Client: My target is a putative lumazine-binding protein from Bacillota, possibly just one domain of it: METRREKSIRDLLEQYFDAISNADVVKLKTIFHPNASMYGYLGDQVVVGTPEIFYADLNSKPSMIKQNIKCTCVVDSIQVISNTATASILVDNFYGVATVNDSFHLIKFDNEWKIVCKTFTTL

The starting design is a 66-residue minibinder: GMTPKQQIVFFKASIINKGARHQEAVDKAENGDDTPQTQRRIDFFAQAVETSKESLAKAQKKLAAQ

Predicted structure:
Amino acid sequence: METRREKSIRDLLEQYFDAISNADVVKLKTIFHPNASMYGYLGDQVVVGTPEIFYADLNSKPSMIKQNIKCTCVVDSIQVISNTATASILVDNFYGVATVNDSFHLIKFDNEWKIVCKTFTTL
Amino acid sequence: GMTPKQQIVFFKASIINKGARHQEAVDKAENGDDTPQTQRRIDFFAQAVETSKESLAKAQKKLAAQ
Repeated sequence: METRREKSIRDLLEQYFDAISNADVVKLKTIFHPNASMYGYLGDQVVVGTPEIFYADLNSKPSMIKQNIKCTCVVDSIQVISNTATASILVDNFYGVATVNDSFHLIKFDNEWKIVCKTFTTL
Repeated sequence: GMTPKQQIVFFKASIINKGARHQEAVDKAENGDDTPQTQRRIDFFAQAVETSKESLAKAQKKLAAQ
């Protein structure tokens, strides 16, 4: 049975998925902590930095919704420990090509959950 | 963007890769590690294979129309 805090994380992940589907960078910036970090792999290429490169990528092309690309998301795991959490999602058909596993570290900051780190890989 | 020929190569590889991940999850379930997470992964990768097959078919039709 999902706890209230686990549901809060699930709700945030649903908002994250809505934002990436619509290329809504303004909304993503409310979900990520301003000092968030981001690390991962696009195929064989390592990405090291912050979500700014992700925002730029989303801004560089029409959203998946506008392109009528059917992208799906499954919440793979959620674990909450006090005011911290970890979570992962699986995303299929991102921009019609990629399958991505995103892993998140979150903190509860000012009574709101924020993503402080994303790691990711294409599958 | 990818040409239709490049898309065909890409999605054929995707079907193989996603099929392997699907089989890995199925094997995990059959070896006694059958959790809700494993079941979600089975379903996810099964659908990912089907989505890649649809994309392959579209690319093949696009190439044939040239």

Where do they meet?

Consultant: Mostly on the target's strands. The binder's second helix sets Phe44 against the target's Val74, Leu90, Val91, Asp92 and Thr99, while its Gln37, Arg40 and Arg41 gather around the target's Asp76. Its first helix reaches the target's Val97, Thr99 and Leu123. Every structure and binding outcome here is a computed prediction, not a measurement.

Client: Call the best design so far the template, and make each swap in that binder. Take leucine in place of Ser55, which has no steady target contact. Which binds more tightly, mutant or template?

Consultant: The template, by prediction. Leu55 only grazes the target's Asn93 and Gly96, so its greasy side chain probably finds too little to bury against.

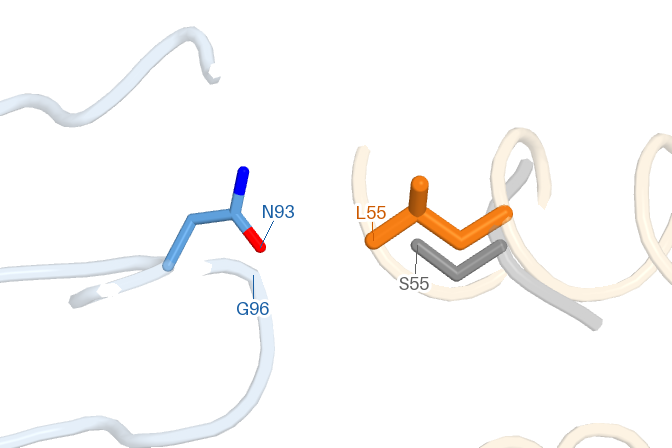
Leucine in place of Ser55 near the target's Asn93 and Gly96, with the old side chain gray, the new one orange and target residues blue. Throughout, dashed lines are the polar contacts of just the one model drawn; the text goes by what most predictions agree on, which may be fewer bonds.

Client: Try asparagine in place of Gln37, valine in place of Phe45 and serine in place of Gln47. On the target, Gln37 hydrogen-bonds to Asp76, Phe45 rests on Leu123 and Gln47 brushes Asp92. Is recognition compromised?

Consultant: Yes, severely in the prediction, which cannot place the binder reliably. All three side chains shrink and may lose their reach, but none can be blamed individually.

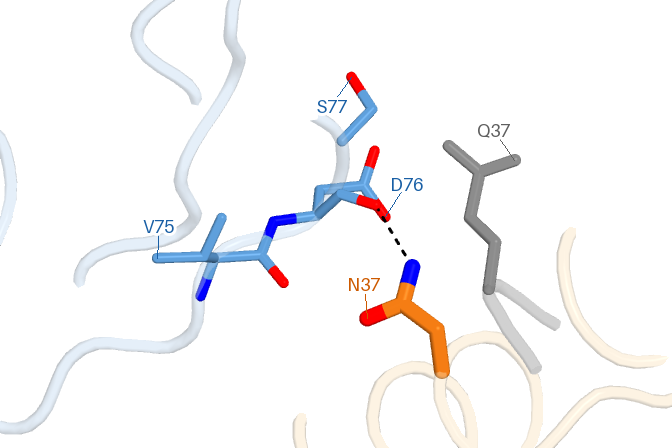
Asparagine in place of Gln37, with the target's Val75, Asp76 and Ser77.

Client: Would leucine in place of Phe10, glutamate in place of Lys18 and tyrosine in place of Arg40 hurt the grip? The old residues touch the target's Val97, Thr99 and Val74 respectively, and Arg40 also hydrogen-bonds to the backbone of Val75 and Asp76.

Consultant: Yes, modelled binding weakens. The binder sits differently, with Tyr40 against the target's Asp57 and Val97, and Leu10 and Glu18 making only glancing contacts. Losing arginine's backbone bonds may contribute.

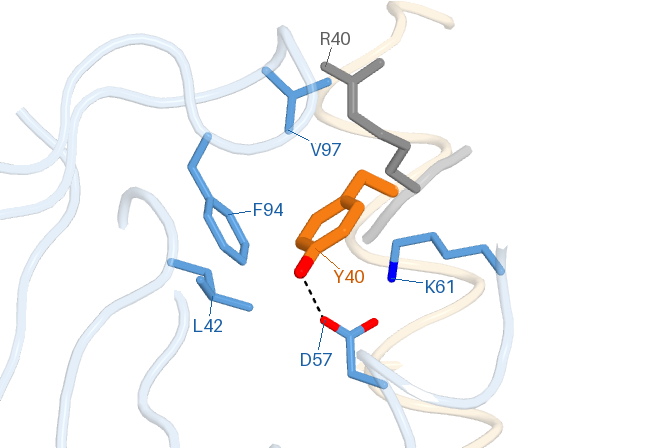
Tyrosine in place of Arg40, the old binder laid onto the new pose, with the target's Leu42, Asp57, Lys61, Phe94 and Val97.

Client: Consider tyrosine in place of Arg21, arginine in place of Gln37 and tryptophan in place of Phe45. Arg21 and Phe45 lie against the target's Leu123, and Gln37 bonds to its Asp76. Which design holds tighter?

Consultant: The mutant is predicted to, and becomes the template. Tyr21 keeps Leu123, Arg37 forms a salt bridge with Asp76, and Trp45 spans Thr99 and Leu123. The binder's Ala48 also settles against the target's Asp92. Either charge pairing or broader rings could explain the gain.

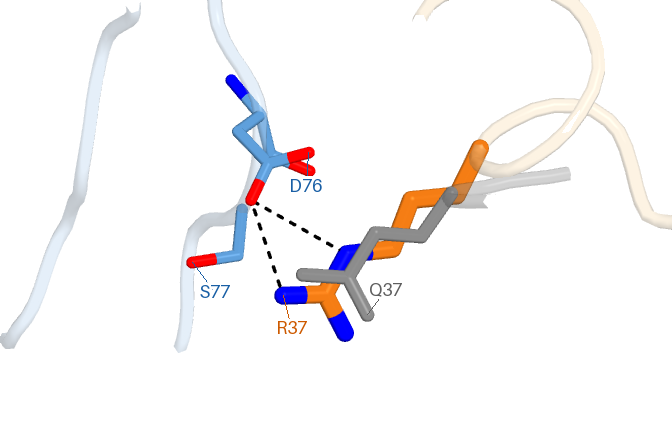
Arginine in place of Gln37, with the target's Asp76 and Ser77.

Client: Phe10 leans on the target's Val97, and Phe11 skims its Gly96. Does methionine in place of both compromise recognition?

Consultant: Yes, predicted recognition falls sharply. Neither methionine keeps a steady target contact. Flexible chains may cover this patch less well than rigid rings.

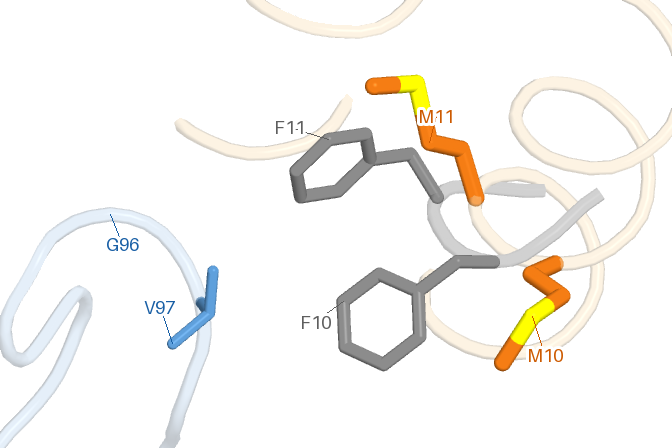
Methionine in place of Phe10 and Phe11, with the target's Gly96 and Val97.

Client: Would leucine in place of Phe44 hurt the grip? That ring covers the target's Val74, Leu90, Val91, Asp92 and Thr99.

Consultant: Yes, computed binding is far weaker, with no dependable pose. Leucine is hydrophobic too, so the site probably needs the ring's size and flat shape.

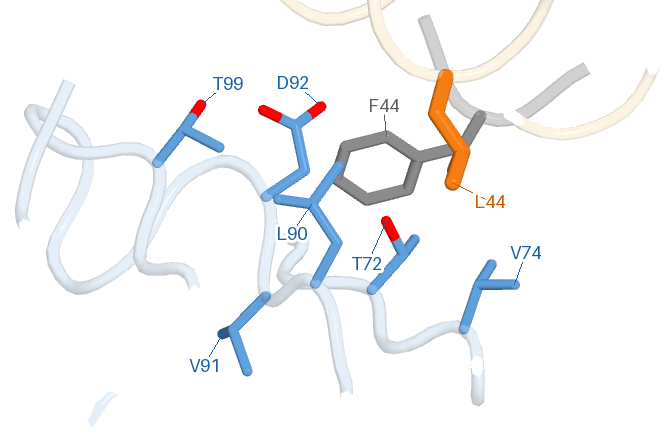
Leucine in place of Phe44, with the target's Thr72, Val74, Leu90, Val91, Asp92 and Thr99.

Client: Take isoleucine in place of Phe10, serine in place of Trp45 and glutamate in place of Gln47. Phe10 touches the target's Val97, Trp45 its Thr99 and Leu123, and Gln47 nothing steadily. Mutant or template?

Consultant: The template, by a wide predicted margin. Ile10 and Ser45 lose hold of the target, and Glu47 grazes its like-charged Asp92. Removing two rings is a plausible cause, though the swaps cannot be separated.

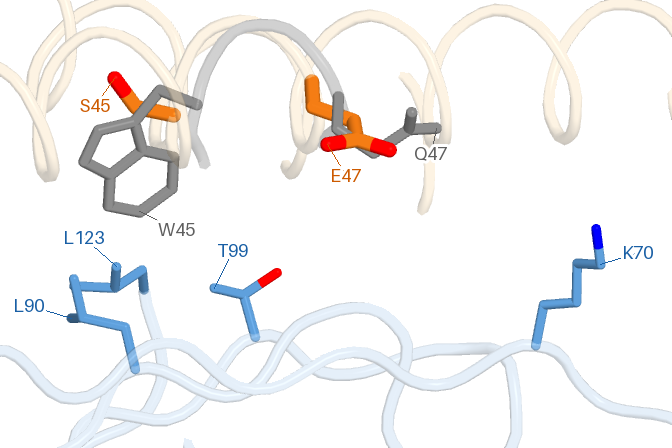
Serine in place of Trp45 and glutamate in place of Gln47, with the target's Lys70, Leu90, Thr99 and Leu123.

Client: Do histidine in place of Phe10, which touches the target's Val97, and valine in place of Phe44, which covers the strands, compromise recognition?

Consultant: Yes, greatly, according to the prediction. His10 hydrogen-bonds to the backbone of Val97, but Val44 reaches only the target's Val74 and Leu90, and the binder's Arg40 loses its contacts with Val74 and Val75. Valine probably leaves the central patch underfilled.

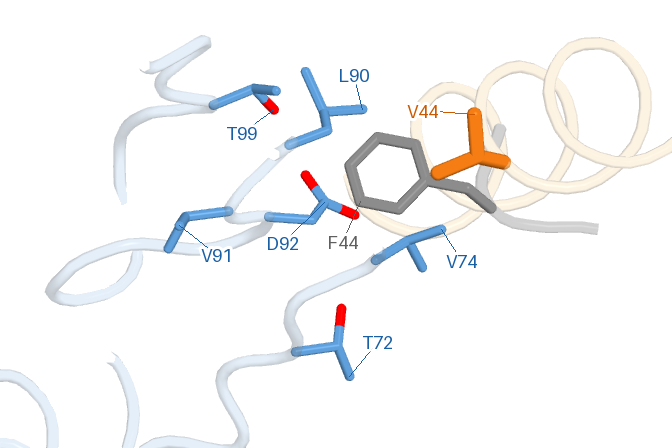
Valine in place of Phe44, with the target's Thr72, Val74, Leu90, Val91, Asp92 and Thr99.

Client: Asn17 just brushes the target's Leu123. Would lysine in place of Asn17 hurt the grip?

Consultant: No, it is expected to improve it, so this mutant becomes the template. Lys17 lies against Leu123, probably because its long hydrocarbon stem offers a surface that short, polar asparagine lacks.

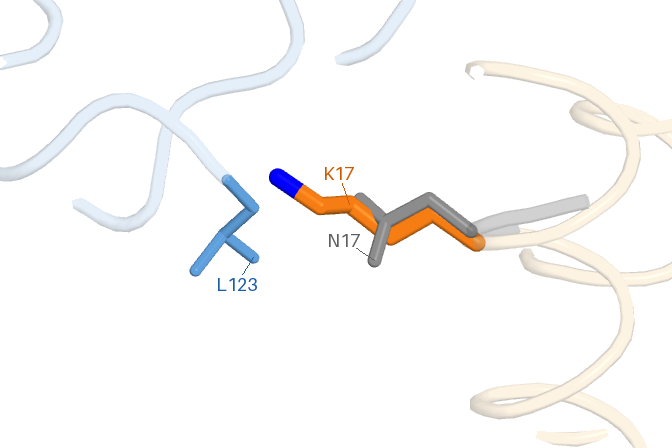
Lysine in place of Asn17, with the target's Leu123.

Client: Arg41 has a salt bridge with the target's Asp76. With tyrosine in place of Arg41, which design binds more tightly?

Consultant: The predictions favor the template. Tyr41 hydrogen-bonds to Asp76 and touches Leu90, but the charge pair is gone, as is the bond from the binder's Arg40 to the target's Val75 backbone. The added packing apparently doesn't compensate.

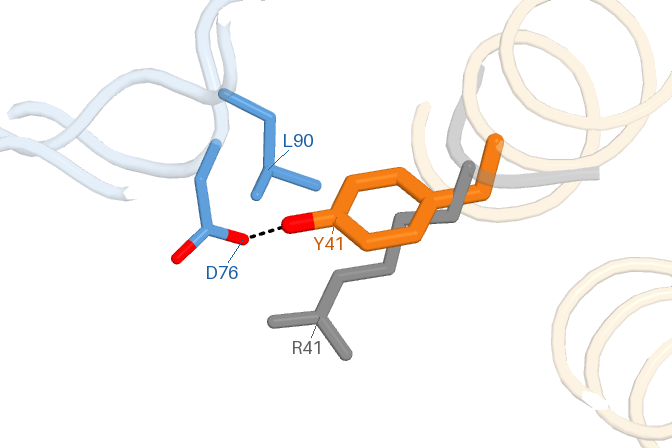
Tyrosine in place of Arg41, with the target's Asp76 and Leu90.

Client: Combine tyrosine in place of Arg41, which pairs with the target's Asp76, and phenylalanine in place of Tyr21, which rests on its Leu123. Does recognition suffer?

Consultant: Yes, in the model it does. Tyr41 meets Val74, Asp76 and Leu90 without a salt bridge, and Phe21 hardly reaches Leu123. Tyr41 is unfavorable alone, so this says little about Tyr21's hydroxyl.

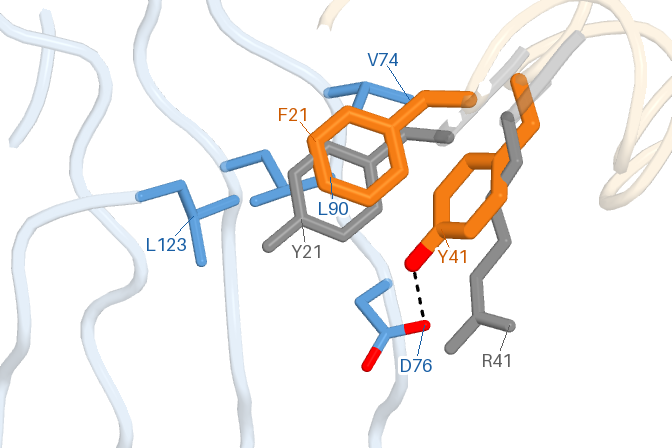
Tyrosine in place of Arg41 and phenylalanine in place of Tyr21, with the target's Val74, Asp76, Leu90 and Leu123.

Client: Would leucine in place of Tyr21, on the target's Leu123, and aspartate in place of Ser55, with no steady partner, hurt the grip?

Consultant: Yes, predicted binding drops steeply. Leu21 scarcely meets Leu123, and Asp55 only skims the target's Asn93 and Gly96. Lost packing may matter, or position 55 may dislike anything larger than serine.

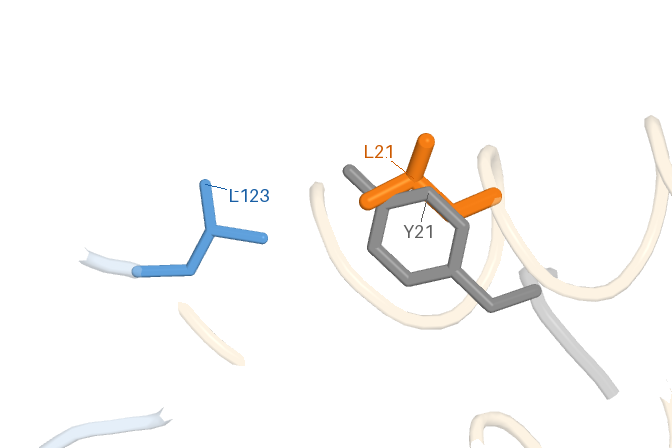
Leucine in place of Tyr21, with the target's Leu123.

Client: In this template, Lys18 forms a salt bridge with the target's Asp92, and Arg37 with its Asp76. With methionine in place of Lys18 and asparagine in place of Arg37, which binds better?

Consultant: The template is predicted to, by far, and the mutant has no trustworthy pose. Both charge pairs go at once, so either loss could matter.

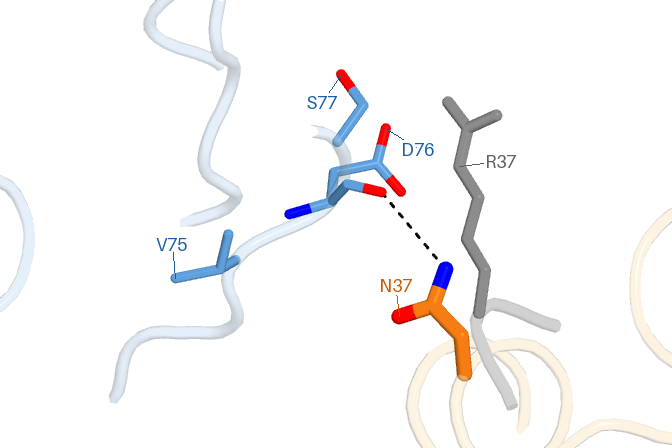
Asparagine in place of Arg37, with the target's Val75, Asp76 and Ser77.

Client: Try tyrosine in place of Phe10, glutamate in place of Lys18 and tyrosine in place of Arg37. The originals contact the target's Val97, Asp92 and Asp76 respectively. Is recognition compromised?

Consultant: Yes, heavily in the prediction, and the pose is uncertain. Glu18 would bring a negative charge toward Asp92, a plausible penalty, though either tyrosine could contribute.

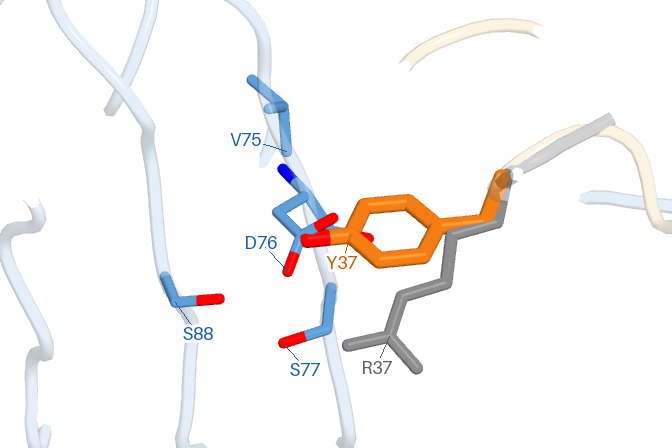
Tyrosine in place of Arg37, the mutant laid onto the template's pose, with the target's Val75, Asp76, Ser77 and Ser88.

Client: Would histidine in place of Phe44, which lies on the target's Val74, Leu90, Val91 and Asp92, hurt the grip?

Consultant: Yes, the expected loss is large. His44 keeps only Leu90, and the binder's Lys18 loses its salt bridge. A smaller, polar ring seems a poor match for this largely hydrophobic patch.

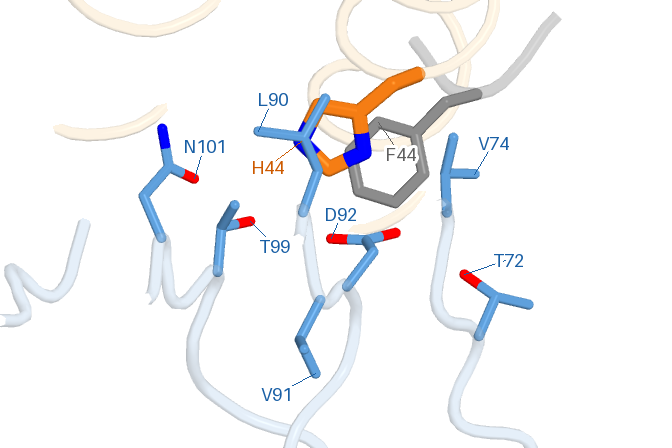
Histidine in place of Phe44, with the target's Thr72, Val74, Leu90, Val91, Asp92, Thr99 and Asn101.

Client: Compare the template with glutamine in place of Arg37, the residue that packs and pairs with the target's Asp76. Which holds tighter?

Consultant: Neither; they look equivalent in the prediction, and the template stays. Gln37 still lies against Asp76 and hydrogen-bonds to the target's Val75 backbone, while the binder's Arg41 gains a bond to the Asp76 backbone. A long hydrogen-bonding side chain seems sufficient at 37.

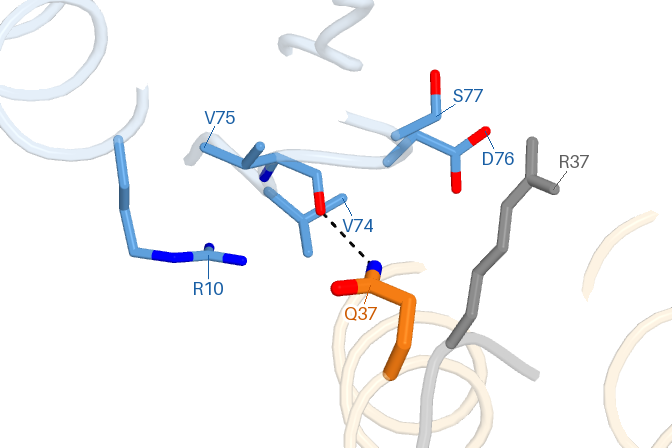
Glutamine in place of Arg37, with the target's Arg10, Val74, Val75, Asp76 and Ser77.

Client: Trp45 now touches the target's Leu90, Thr99 and Leu123. Does phenylalanine in place of Trp45 compromise recognition?

Consultant: Yes, modelled recognition declines. Phe45 reaches only Leu123, and the binder's Ala48 leaves the target's Asp92. Tryptophan's broader ring probably bridges the patch, and likely contributed to the earlier three-swap gain.

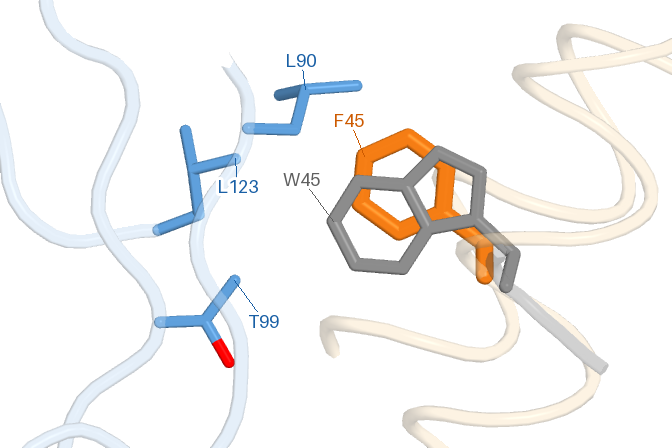
Phenylalanine in place of Trp45, with the target's Leu90, Thr99 and Leu123.

Client: Would alanine in place of Ser14, which has no steady contact, and isoleucine in place of Thr51, which touches the target's Asn93, hurt the grip?

Consultant: No, predicted binding improves, and both swaps enter the template. Ile51 lies against the target's Lys70 and Asn93, and the binder's Gln47 now meets its Thr72. Ala14 has no steady contact but may stabilize its helix, so the credit cannot be divided.

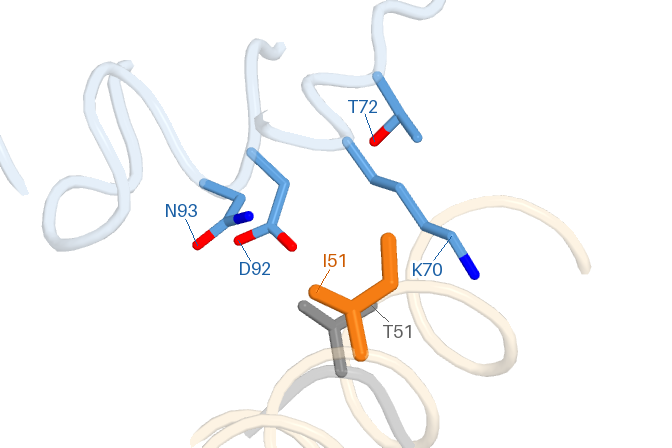
Isoleucine in place of Thr51, with the target's Lys70, Thr72, Asp92 and Asn93.

Client: Which design is best overall?

Consultant: That one, predicted to bind far better than the start, with a confidently modelled interface. It carries Ala14, Lys17, Tyr21, Arg37, Trp45 and Ile51: GMTPKQQIVFFKAAIIKKGAYHQEAVDKAENGDDTPRTQRRIDFWAQAVEISKESLAKAQKKLAAQ

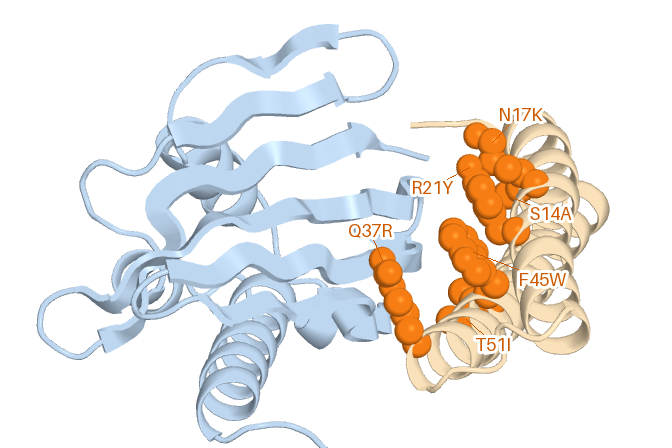
The final complex, with the target pale blue, the binder pale orange and side chains that differ from the start as orange spheres.

Client: So what does this target want from a binder?

Consultant: The predictions favor two large rings on its strands: Phe44 over the target's Val74, Leu90, Val91 and Asp92, and Trp45 across its Leu90, Thr99 and Leu123. Around the target's Asp76, they favor Arg41 for charge pairing, arginine or glutamine at 37, and probably Arg40 for backbone bonds. Lys17's long stem suits the target's Leu123. The binder's Phe10 on Val97, Lys18 paired with Asp92, Tyr21 on Leu123 and Ile51 by Lys70 also look useful, though each is changed only alongside other swaps. The predictions argue against smaller or polar side chains at 44, a smaller ring at 45, tyrosine at 41 and leucine at 55.